Reading an antibody interface on a Methanoregula response regulator

The target is a response regulator from Methanoregula sp., or possibly one domain of it.

Target sequence: MSTILLIDDNIYVVEVFLEMLRQGGYSASAAYGGEECLKILKNEVPDLILLDIMMEPMDGWETLEKIKGEITTAQIPVIMLTSKHVTPAEMEKYGKYIEDYVLKPVTNIQLCNVIEHVFQRQQSIQTSVDRAMRRGVHFGVAKEYAILSRSIDINKRFLNIFKTRYILDNSNIDTIDSIGRTLEKLDATLRFQKTRLQQIEEEIKVT

The binder is an antibody Fv, made of heavy (HC) and light (LC) variable domains.

Starting design: VH: EVQLVQSGAEVKKPGASVKVSCKASGYTNNNHLTYWVRQAPGQGLEWIGEIIPFDDYENFNEKFKSRATLTVDTSTSTAYLELSSLRSEDTAVYYCARVSEVDYWGQGTLVTVSS VL: DIQMTQSPSSLSASVGDRVTITCKASQNIKSRLAWFQQKPGKAPKGLIRSADDLESGVPSRFSGSGSGTDFTLTISSLQPEDFATYYCQQLYSDDDTFGQGTKVEIK

Modelled complex:
């Protein structure tokens, strides 16, 4: 049974999401702020963290930095689960540290699907790394494959998020221009990453 | 710390089957590649096959492909090698190993095939 | 399929000696070769992956080199605990093969 730690300072939100997670078949617990999260992580290592951004005195981004700054917790996958819309600046600064960015409200089915996608991605990457290493591929190459595969998936998620905002949000011309530039940058990055991944996949291939 | 603990020694007659177990303890991730190697008395190492339970991946040494079966029970973290139609030349110590940054090995299981 | 030939089949050396074991593949395997150590009555232990990549926890006196068909395991200063049989293994093809082993005895 996979374990999930939910971080949100709103007691009523926590109760709702804990029930959703338990009905989805997860072992779920909560922390009601960033400091409590870090205290729990000294004694427990969950399989995944759901992290809200709008918390005080330590917000979700600062909490994420502290989680990723410790070797014992840095490998825990983190999904942002929040009512705050991501900005291009936040994506550039924090995007490589998270597995997904999910806006509230979210249904039971949607939440469980996002979590399952992250677990399936982790297992698929691990399988590919194991097979590559078992075929004598250098660990550094296998590690690059893993990092790149994850990064491509995250960038595809951000591309979809910002495309939706670009199409639907016409209330501020400066915001639209910034989103447009972000979309161009993401698309260029994804093209480069996909080409590099193909090169690595050929290097891993035996025949 | 991960340990692989294998089942005890077996004595079998020619034509029988044997099933060797390999249980992981202290480690909860069951989705790593497990592979099997054997060593006949006074001989070198011989690869048998490998399995990943997550995506139904299997690969076998052609020599064993018709007689060997690999399975994993993910609920108990236990891998199994079953070898059928045993012959005297199948007498060996059978090892399991799991792929990681540093591979983990079981202690070995002696299978003796004699009439 | 791919044949792996080790030499020598055995050797004797003194503590502190530099020991070299070679492994030759019947065809190009790039750098997809591993080295293992096995002590009597024990499971094999991985030493080197990808021809030259020392596994974690393995003493730095062990090193590997080579690519293509010719590979070498070197012990720069032999220690009493290094008496063992050493195996190479090709991992290039789907049907792994081990070399026949090299027994190292300490005088």
């Amino acid at each position: 049974m996979s374990t999930i730690l939910l971080i949100d300072d709103n007691i009523y939100v926590v109760e709702v999401f804990l029930e959703m997670l338990r009905q989805g078949g997860y072992s779920a617990s909560a922390a009601y702020g960033g400091e409590e999260c870090l205290k729990i992580l000294k004694n427990e290592v969950p399989d995944l963290i759901l992290l809200d951004i709008m918390m005080e005195p330590m917000d979700g981004w600062e909490t994420l930095e502290k989680i990723k700054g410790e070797i014992t917790t840095a490998q825990i996958p983190v999904i942002m689960l929040t009512s705050k819309h991501v900005t291009p600046a936040e994506m550039e600064k924090y995007g490589k540290y998270i597995e997904d960015y999910v806006l509230k409200p979210v249904t039971n089915i949607q939440l469980c699907n996002v979590i399952e996608h992250v677990f399936q991605r982790q297992q698929s990457i691990q399988t590919s790394v194991d097979r590559a290493m078992r075929r004598g591929v250098h660990f550094g190459v296998a590690k690059e494959y893993a990092i790149l595969s994850r990064s491509i998936d995250i960038n595809k998620r951000f591309l979809n998020i910002f495309k939706t905002r670009y199409i639907l949000d016409n209330s501020n011309i400066d915001t639209i221009d910034s989103i447009g530039r972000t979309l161009e940058k993401l698309d260029a990055t994804l093209r480069f990453q996909k080409t590099r991944l193909q090169q690595i996949e050929e290097e891993i291939k035996v025949t | 710390e991960v340990q692989l603990v294998q089942s005890g020694a077996e004595v079998k007659k020619p034509g029988a089957s044997v099933k060797v177990s390999c249980k992981a303890s202290g480690y909860t991730n069951n989705n790593h590649l497990t592979y099997w190697v054997r060593q006949a008395p006074g001989q070198g190492l011989e690869w048998i096959g490998e399995i990943i339970p997550f995506d139904d991946y299997e690969n076998f040494n052609e020599k064993f492909k018709s007689r060997a079966t690999l399975t994993v029970d993910t609920s108990t973290s236990t891998a199994y090698l079953e070898l059928s139609s045993l012959r005297s030349e199948d007498t060996a110590v059978y090892y399991c190993a799991r792929v990681s940054e540093v591979d983990y090995w079981g202690q070995g299981t002696l299978v003796t095939v004699s009439s | 399929d791919i044949q792996m030939t080790q030499s020598p089949s055995s050797l004797s050396a003194s503590v502190g000696d530099r020991v070299t074991i070679t492994c030759k593949a019947s065809q190009n395997i790039k750098s997809r070769l591993a080295w293992f150590q096995q002590k009597p009555g024990k499971a094999p232990k991985g030493l080197i992956r990808s021809a030259d990549d020392l596994e974690s926890g393995v003493p730095s006196r062990f090193s590997g080199s080579g690519s293509g068909t010719d590979f070498t395991l070197t012990i720069s200063s032999l220690q009493p605990e290094d008496f063992a049989t050493y195996y190479c293994q090709q991992l290039y093809s789907d049907d792994d093969t081990f070399g026949q082993g090299t027994k190292v005895e300490i005088k």

The site covers a helical stretch from Q120 to R135, the turn from G136 to F139, and the chain's end from E203 to T207. Numbering runs sequentially along each chain, without antibody conventions. Binder residues carry HC or LC, and unprefixed residues are the target's. All structures and binding outcomes here are computed predictions, with nothing measured. Each trial is built on the running best and compared with it.

Q: What does HC L33→T + HC S100→H do to the starting design?

A: The pair ranks far lower and is dropped. In CDR-H1, HC L33 lies against D130, R131 and R134, and its backbone hydrogen-bonds to D130. HC S100, in CDR-H3, only grazes M133. The variant cannot be placed reliably on the target. Lost leucine packing or crowding by histidine could be responsible, but the trial cannot separate them.

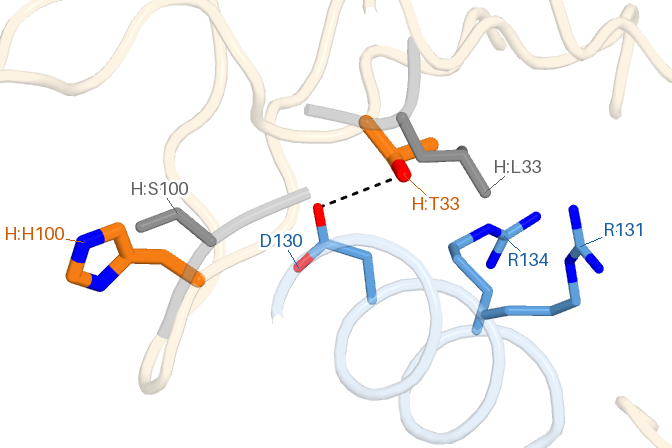
HC L33→T + HC S100→H near D130, R131 and R134, with old side chains gray, new ones orange and target residues blue. Dashes in these pictures mark polar contacts in a single prediction; the text goes by what most predictions agree on, which may be fewer bonds.

Q: How does HC F54→Y + LC Y92→K fare?

A: It is predicted to be harmful, so the start stays. HC F54, in CDR-H2, rests on Q120 and Q123, whereas tyrosine only brushes Q123. In CDR-L3, faint contact with R135 and V206 becomes faint contact with V206 and T207. The added hydroxyl may unseat the ring, or lysine may be unwelcome near the target's arginines.

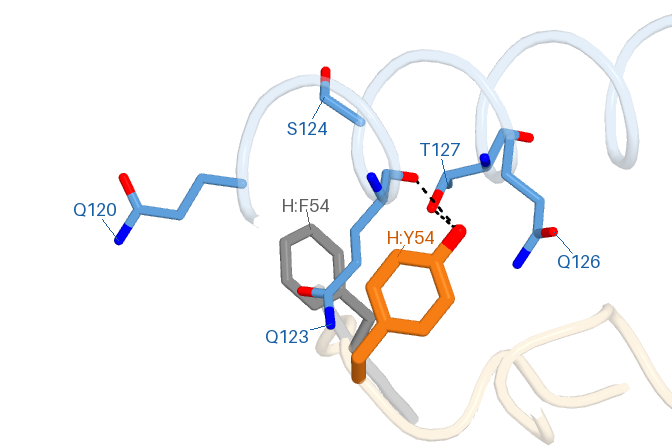
HC F54→Y with Q120, Q123, S124, Q126 and T127.

Q: What about HC D55→Y, next along CDR-H2?

A: Binding becomes much less likely, by the model, and the mutation is discarded. The aspartate only skims T127 and R131, yet tyrosine leaves no dependable pose. A negative charge near R131, or the loop shape aspartate allows, may matter more than that light contact suggests.

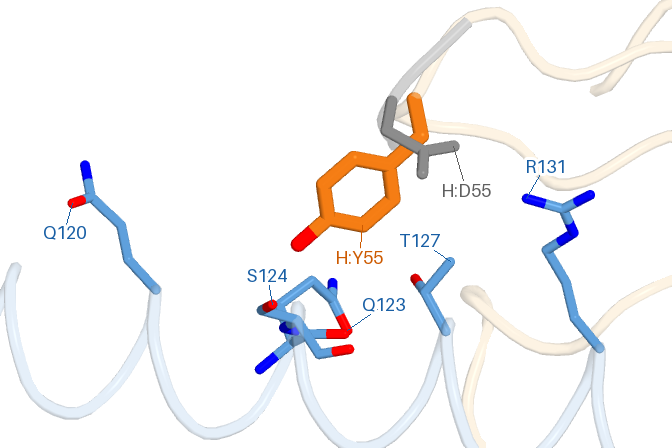
HC D55→Y beside Q123, T127 and R131.

Q: Can HC V99→N stand in for the valine in CDR-H3?

A: No, it ranks far lower and is left behind. Valine presses against D130 and R134, while the asparagine variant finds no convincing placement. Charged side chains have hydrocarbon stems, which probably suit a nonpolar neighbour better than an amide.

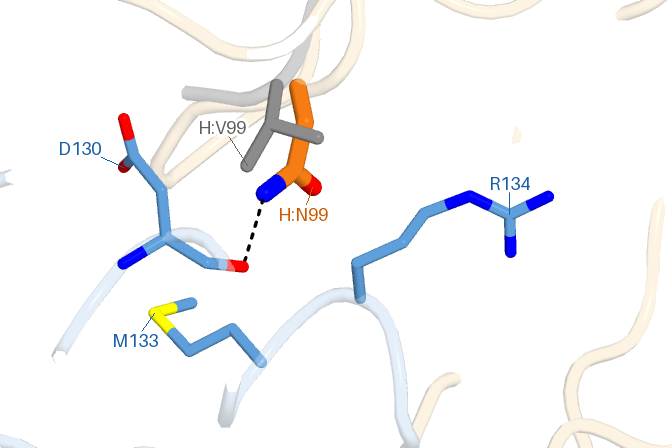
HC V99→N among D130, M133 and R134.

Q: What follows from HC V102→T, in the same loop?

A: This mutation is predicted to be helpful and gives a new running best. Neither residue keeps steady contact with the target, so contacts do not explain the gain. Threonine is a polar counterpart of valine and might influence how the loop sits.

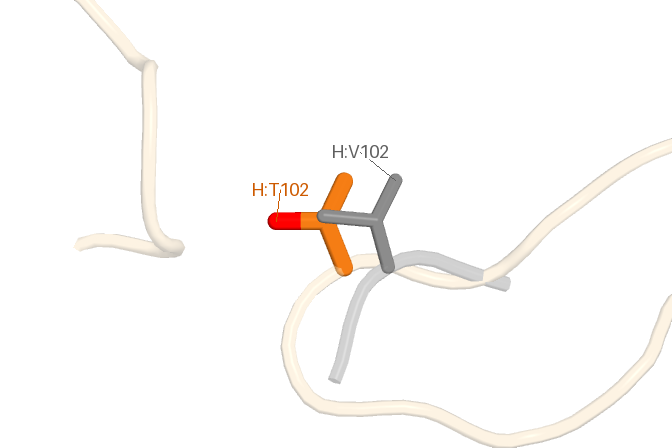
HC V102→T, with no target residue near enough to draw.

Q: And HC E50→W, in CDR-H2?

A: The design drops far down the ranking, and glutamate stays. HC E50 forms a salt bridge with R134, and with tryptophan the complex has no trustworthy pose. Removing a complementary charge and inserting a large ring could each contribute.

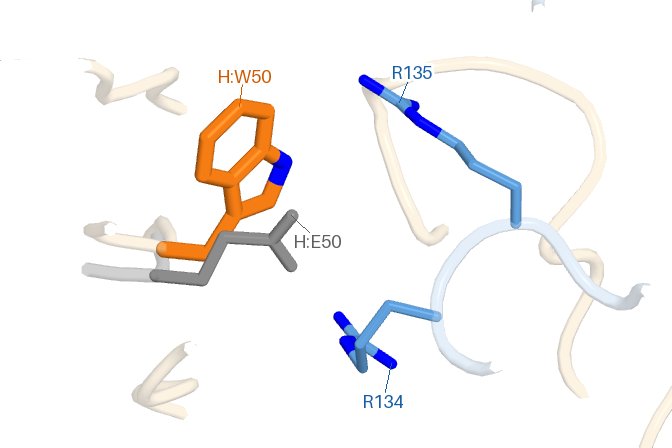
HC E50→W laid onto the earlier design's pose, with R134 and R135.

Q: Where does HC I52→Q, also in CDR-H2, leave the design?

A: It ranks higher and is carried forward. Glutamine keeps isoleucine's packing on T127 and R131 and adds hydrogen bonds to D130 and R131. HC D55 also gains a salt bridge with R131. These gains seem to outweigh the losses: HC H32 gives up its packing on Q126 and hydrogen bond to D130, and LC L91 no longer rests on R134. An amide both donates and accepts hydrogen bonds, which suits adjacent acidic and basic residues.

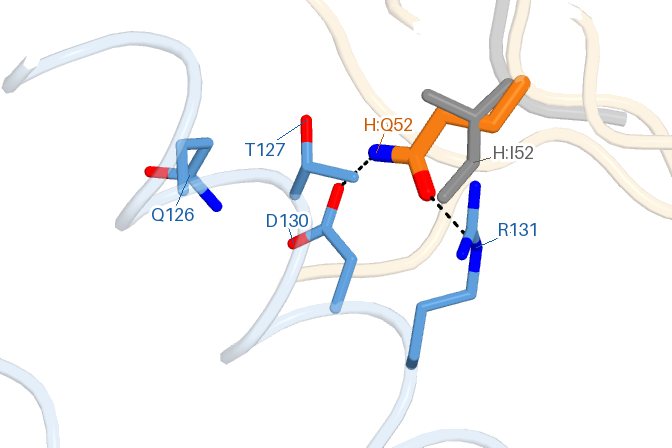
HC I52→Q facing Q126, T127, D130 and R131.

Q: What happens with HC H32→R + LC L91→V?

A: By the model, this design is more likely to bind, and it becomes the running best. In CDR-H1, histidine now hardly reaches Q126 and D130, while arginine lies along them and forms a salt bridge with D130. In CDR-L3, valine keeps leucine's contact with R135 but loses G136. HC V99 also loses packing on M133. The new charge pair is a plausible cause, though neither mutation is tested alone.

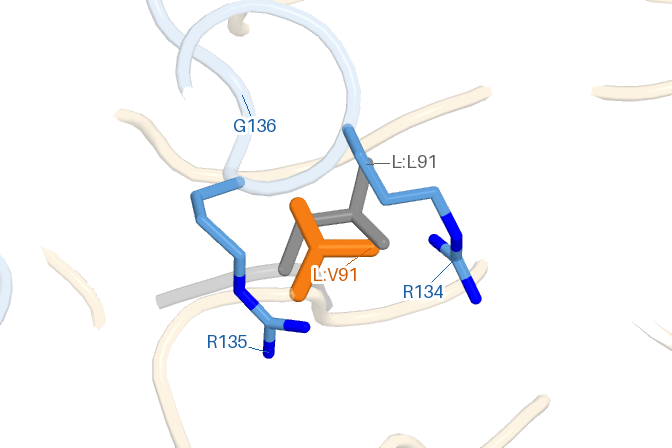
LC L91→V beside R134, R135 and G136.

Q: How does HC Q52→Y compare?

A: It is predicted to be very harmful, and glutamine is kept. Tyrosine packs against T127 and hydrogen-bonds to it, but the bonds to D130 and R131 disappear. HC N31 also loses its hydrogen bond to Q123, and HC F54 comes off Q120 and S124. Since the smaller isoleucine is accommodated here, the ring's bulk probably adds to the cost by shifting its neighbours.

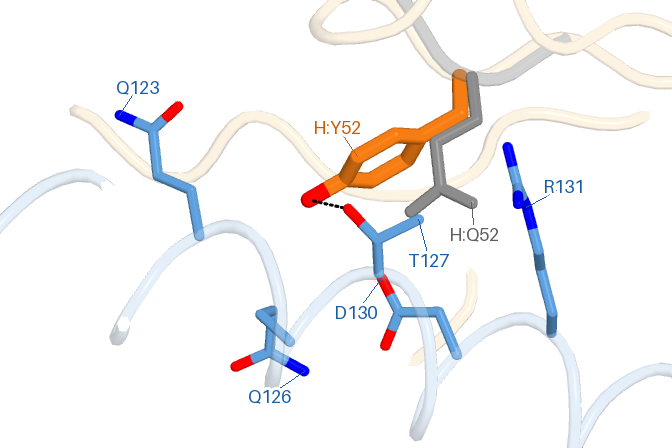
HC Q52→Y with Q123, Q126, T127, D130 and R131.

Q: What comes of HC N30→T + LC D53→E?

A: The rank is about unchanged, and the pair is not adopted. The CDR-H1 position has no lasting target contact either way. In CDR-L2, glutamate retains aspartate's packing on H138 and hydrogen bond to the F139 backbone, adding a hydrogen bond to H138 and packing on F139. Extra contacts need not improve a prediction.

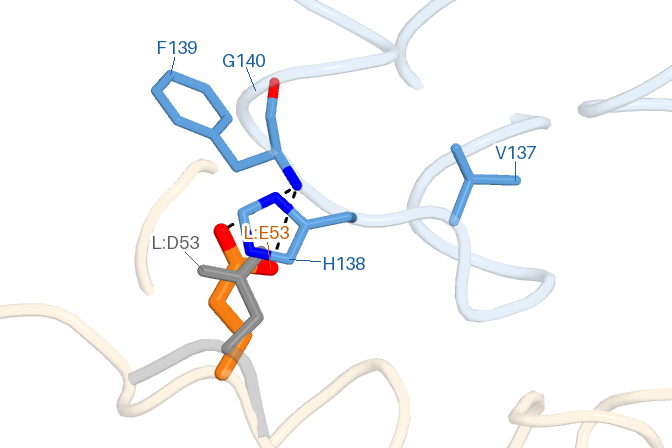
LC D53→E alongside V137, H138, F139 and G140.

Q: What is the effect of HC D55→P?

A: The variant ranks lower and is set aside. The salt bridge with R131 gives way to a backbone hydrogen bond to it, plus packing on T127. HC N31 trades its hydrogen bond to Q123 for one to T127, and HC F54 leaves Q120 and S124 while its backbone bonds to T127. Proline, like tyrosine earlier, removes the charge, which suggests that R131 favors an acidic partner.

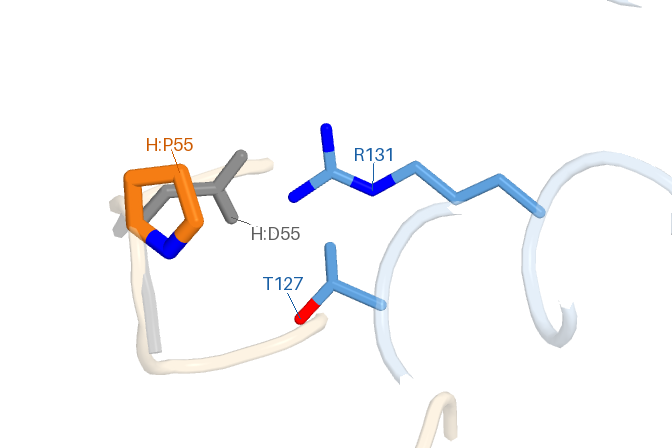
HC D55→P near T127 and R131.

Q: Does HC Y35→L, in CDR-H1, make a difference?

A: It is predicted to be harmless but no help, so tyrosine remains. Leucine lies against R134 as tyrosine does, and HC E50 gains packing on that arginine. Apparently this contact does not require an aromatic ring.

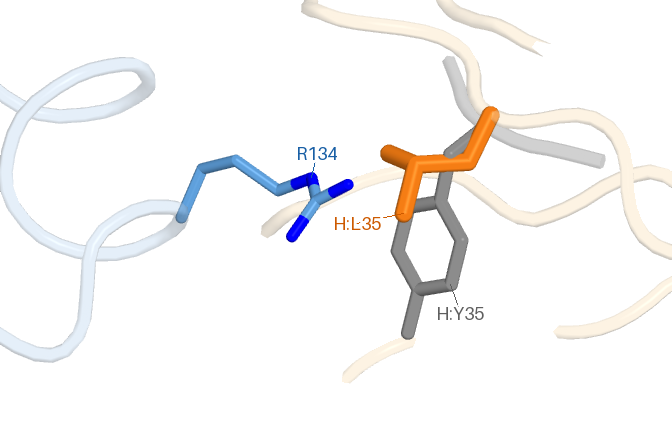
HC Y35→L next to R134.

Q: And its neighbour, HC T34→I?

A: The design ranks about level, and the running best stands. Neither side chain touches the target consistently, which fits the lack of effect.

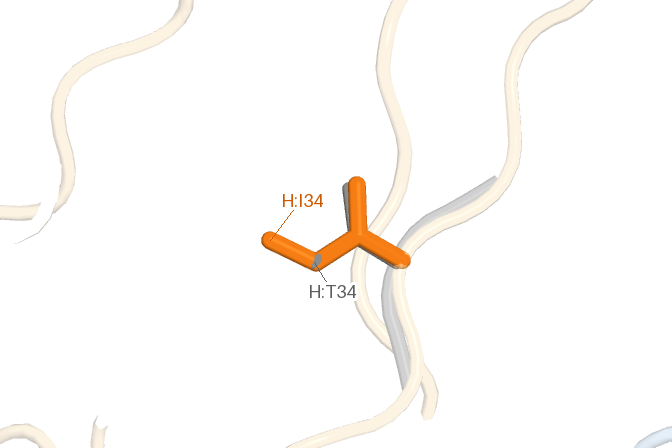
HC T34→I, with no target residue within drawing range.

Q: What does LC D96→N do in CDR-L3?

A: By the model, binding is about as likely as before, and the mutation is not kept. Aspartate's salt bridges with R134 and R135 dwindle to a slight touch on R135. LC Q89 gains a hydrogen bond to R134, which may compensate, as may the nearby charge of HC E50.

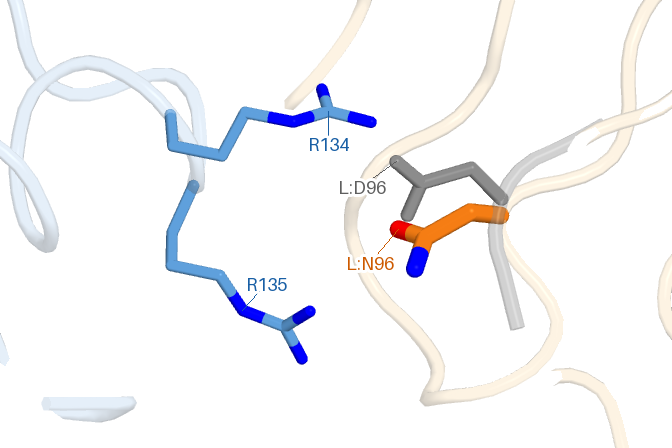
LC D96→N with R134 and R135.

Q: How does LC R32→W turn out in CDR-L1?

A: It ranks far lower and is rejected. Arginine hydrogen-bonds to the backbones of R135 and E203 and rests on G136. Tryptophan instead packs on R135, V206 and T207, while LC S50 gains a hydrogen bond to the V137 backbone. Arginine's reach and hydrogen-bond donors probably serve the target's backbone oxygens in a way that packing cannot replace.

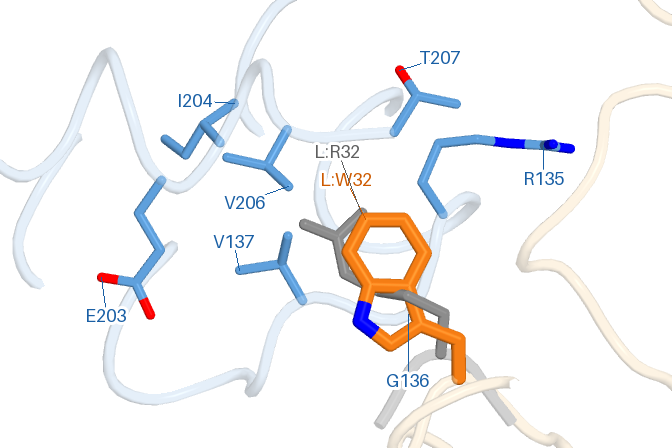
LC R32→W among R135, G136, E203, V206 and T207.

The best design overall carries HC H32→R + HC I52→Q + HC V102→T + LC L91→V. It ranks far above the start, and its interface is predicted with confidence.

Final design: VH: EVQLVQSGAEVKKPGASVKVSCKASGYTNNNRLTYWVRQAPGQGLEWIGEIQPFDDYENFNEKFKSRATLTVDTSTSTAYLELSSLRSEDTAVYYCARVSETDYWGQGTLVTVSS VL: DIQMTQSPSSLSASVGDRVTITCKASQNIKSRLAWFQQKPGKAPKGLIRSADDLESGVPSRFSGSGSGTDFTLTISSLQPEDFATYYCQQVYSDDDTFGQGTKVEIK

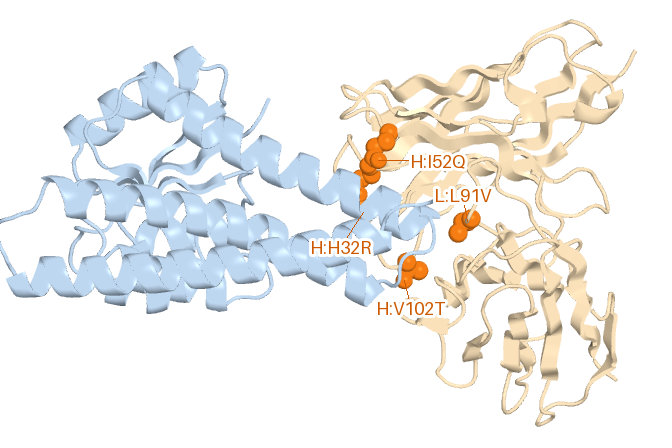
The whole final complex, with the target pale blue, the binder pale orange and side chains that differ from the start as orange spheres.

So what does this target want? The predictions favor complementary polar groups around D130, R131, R134 and R135: arginine at HC 32, glutamine at HC 52, and acids at HC 50 and HC 55. They favor nonpolar packing on D130 and R134 from HC V99 and probably HC L33, with HC F54 covering the helix from Q120 to T127. LC R32 supplies hydrogen bonds to the target's backbone, and HC T102 helps without direct contact.

There appears to be latitude at HC 34, HC 35 and LC 96, and at HC 30 and LC 53 when changed together. The predictions argue against large aromatics at HC 50, HC 52, HC 55 and LC 32, proline at HC 55, and asparagine at HC 99.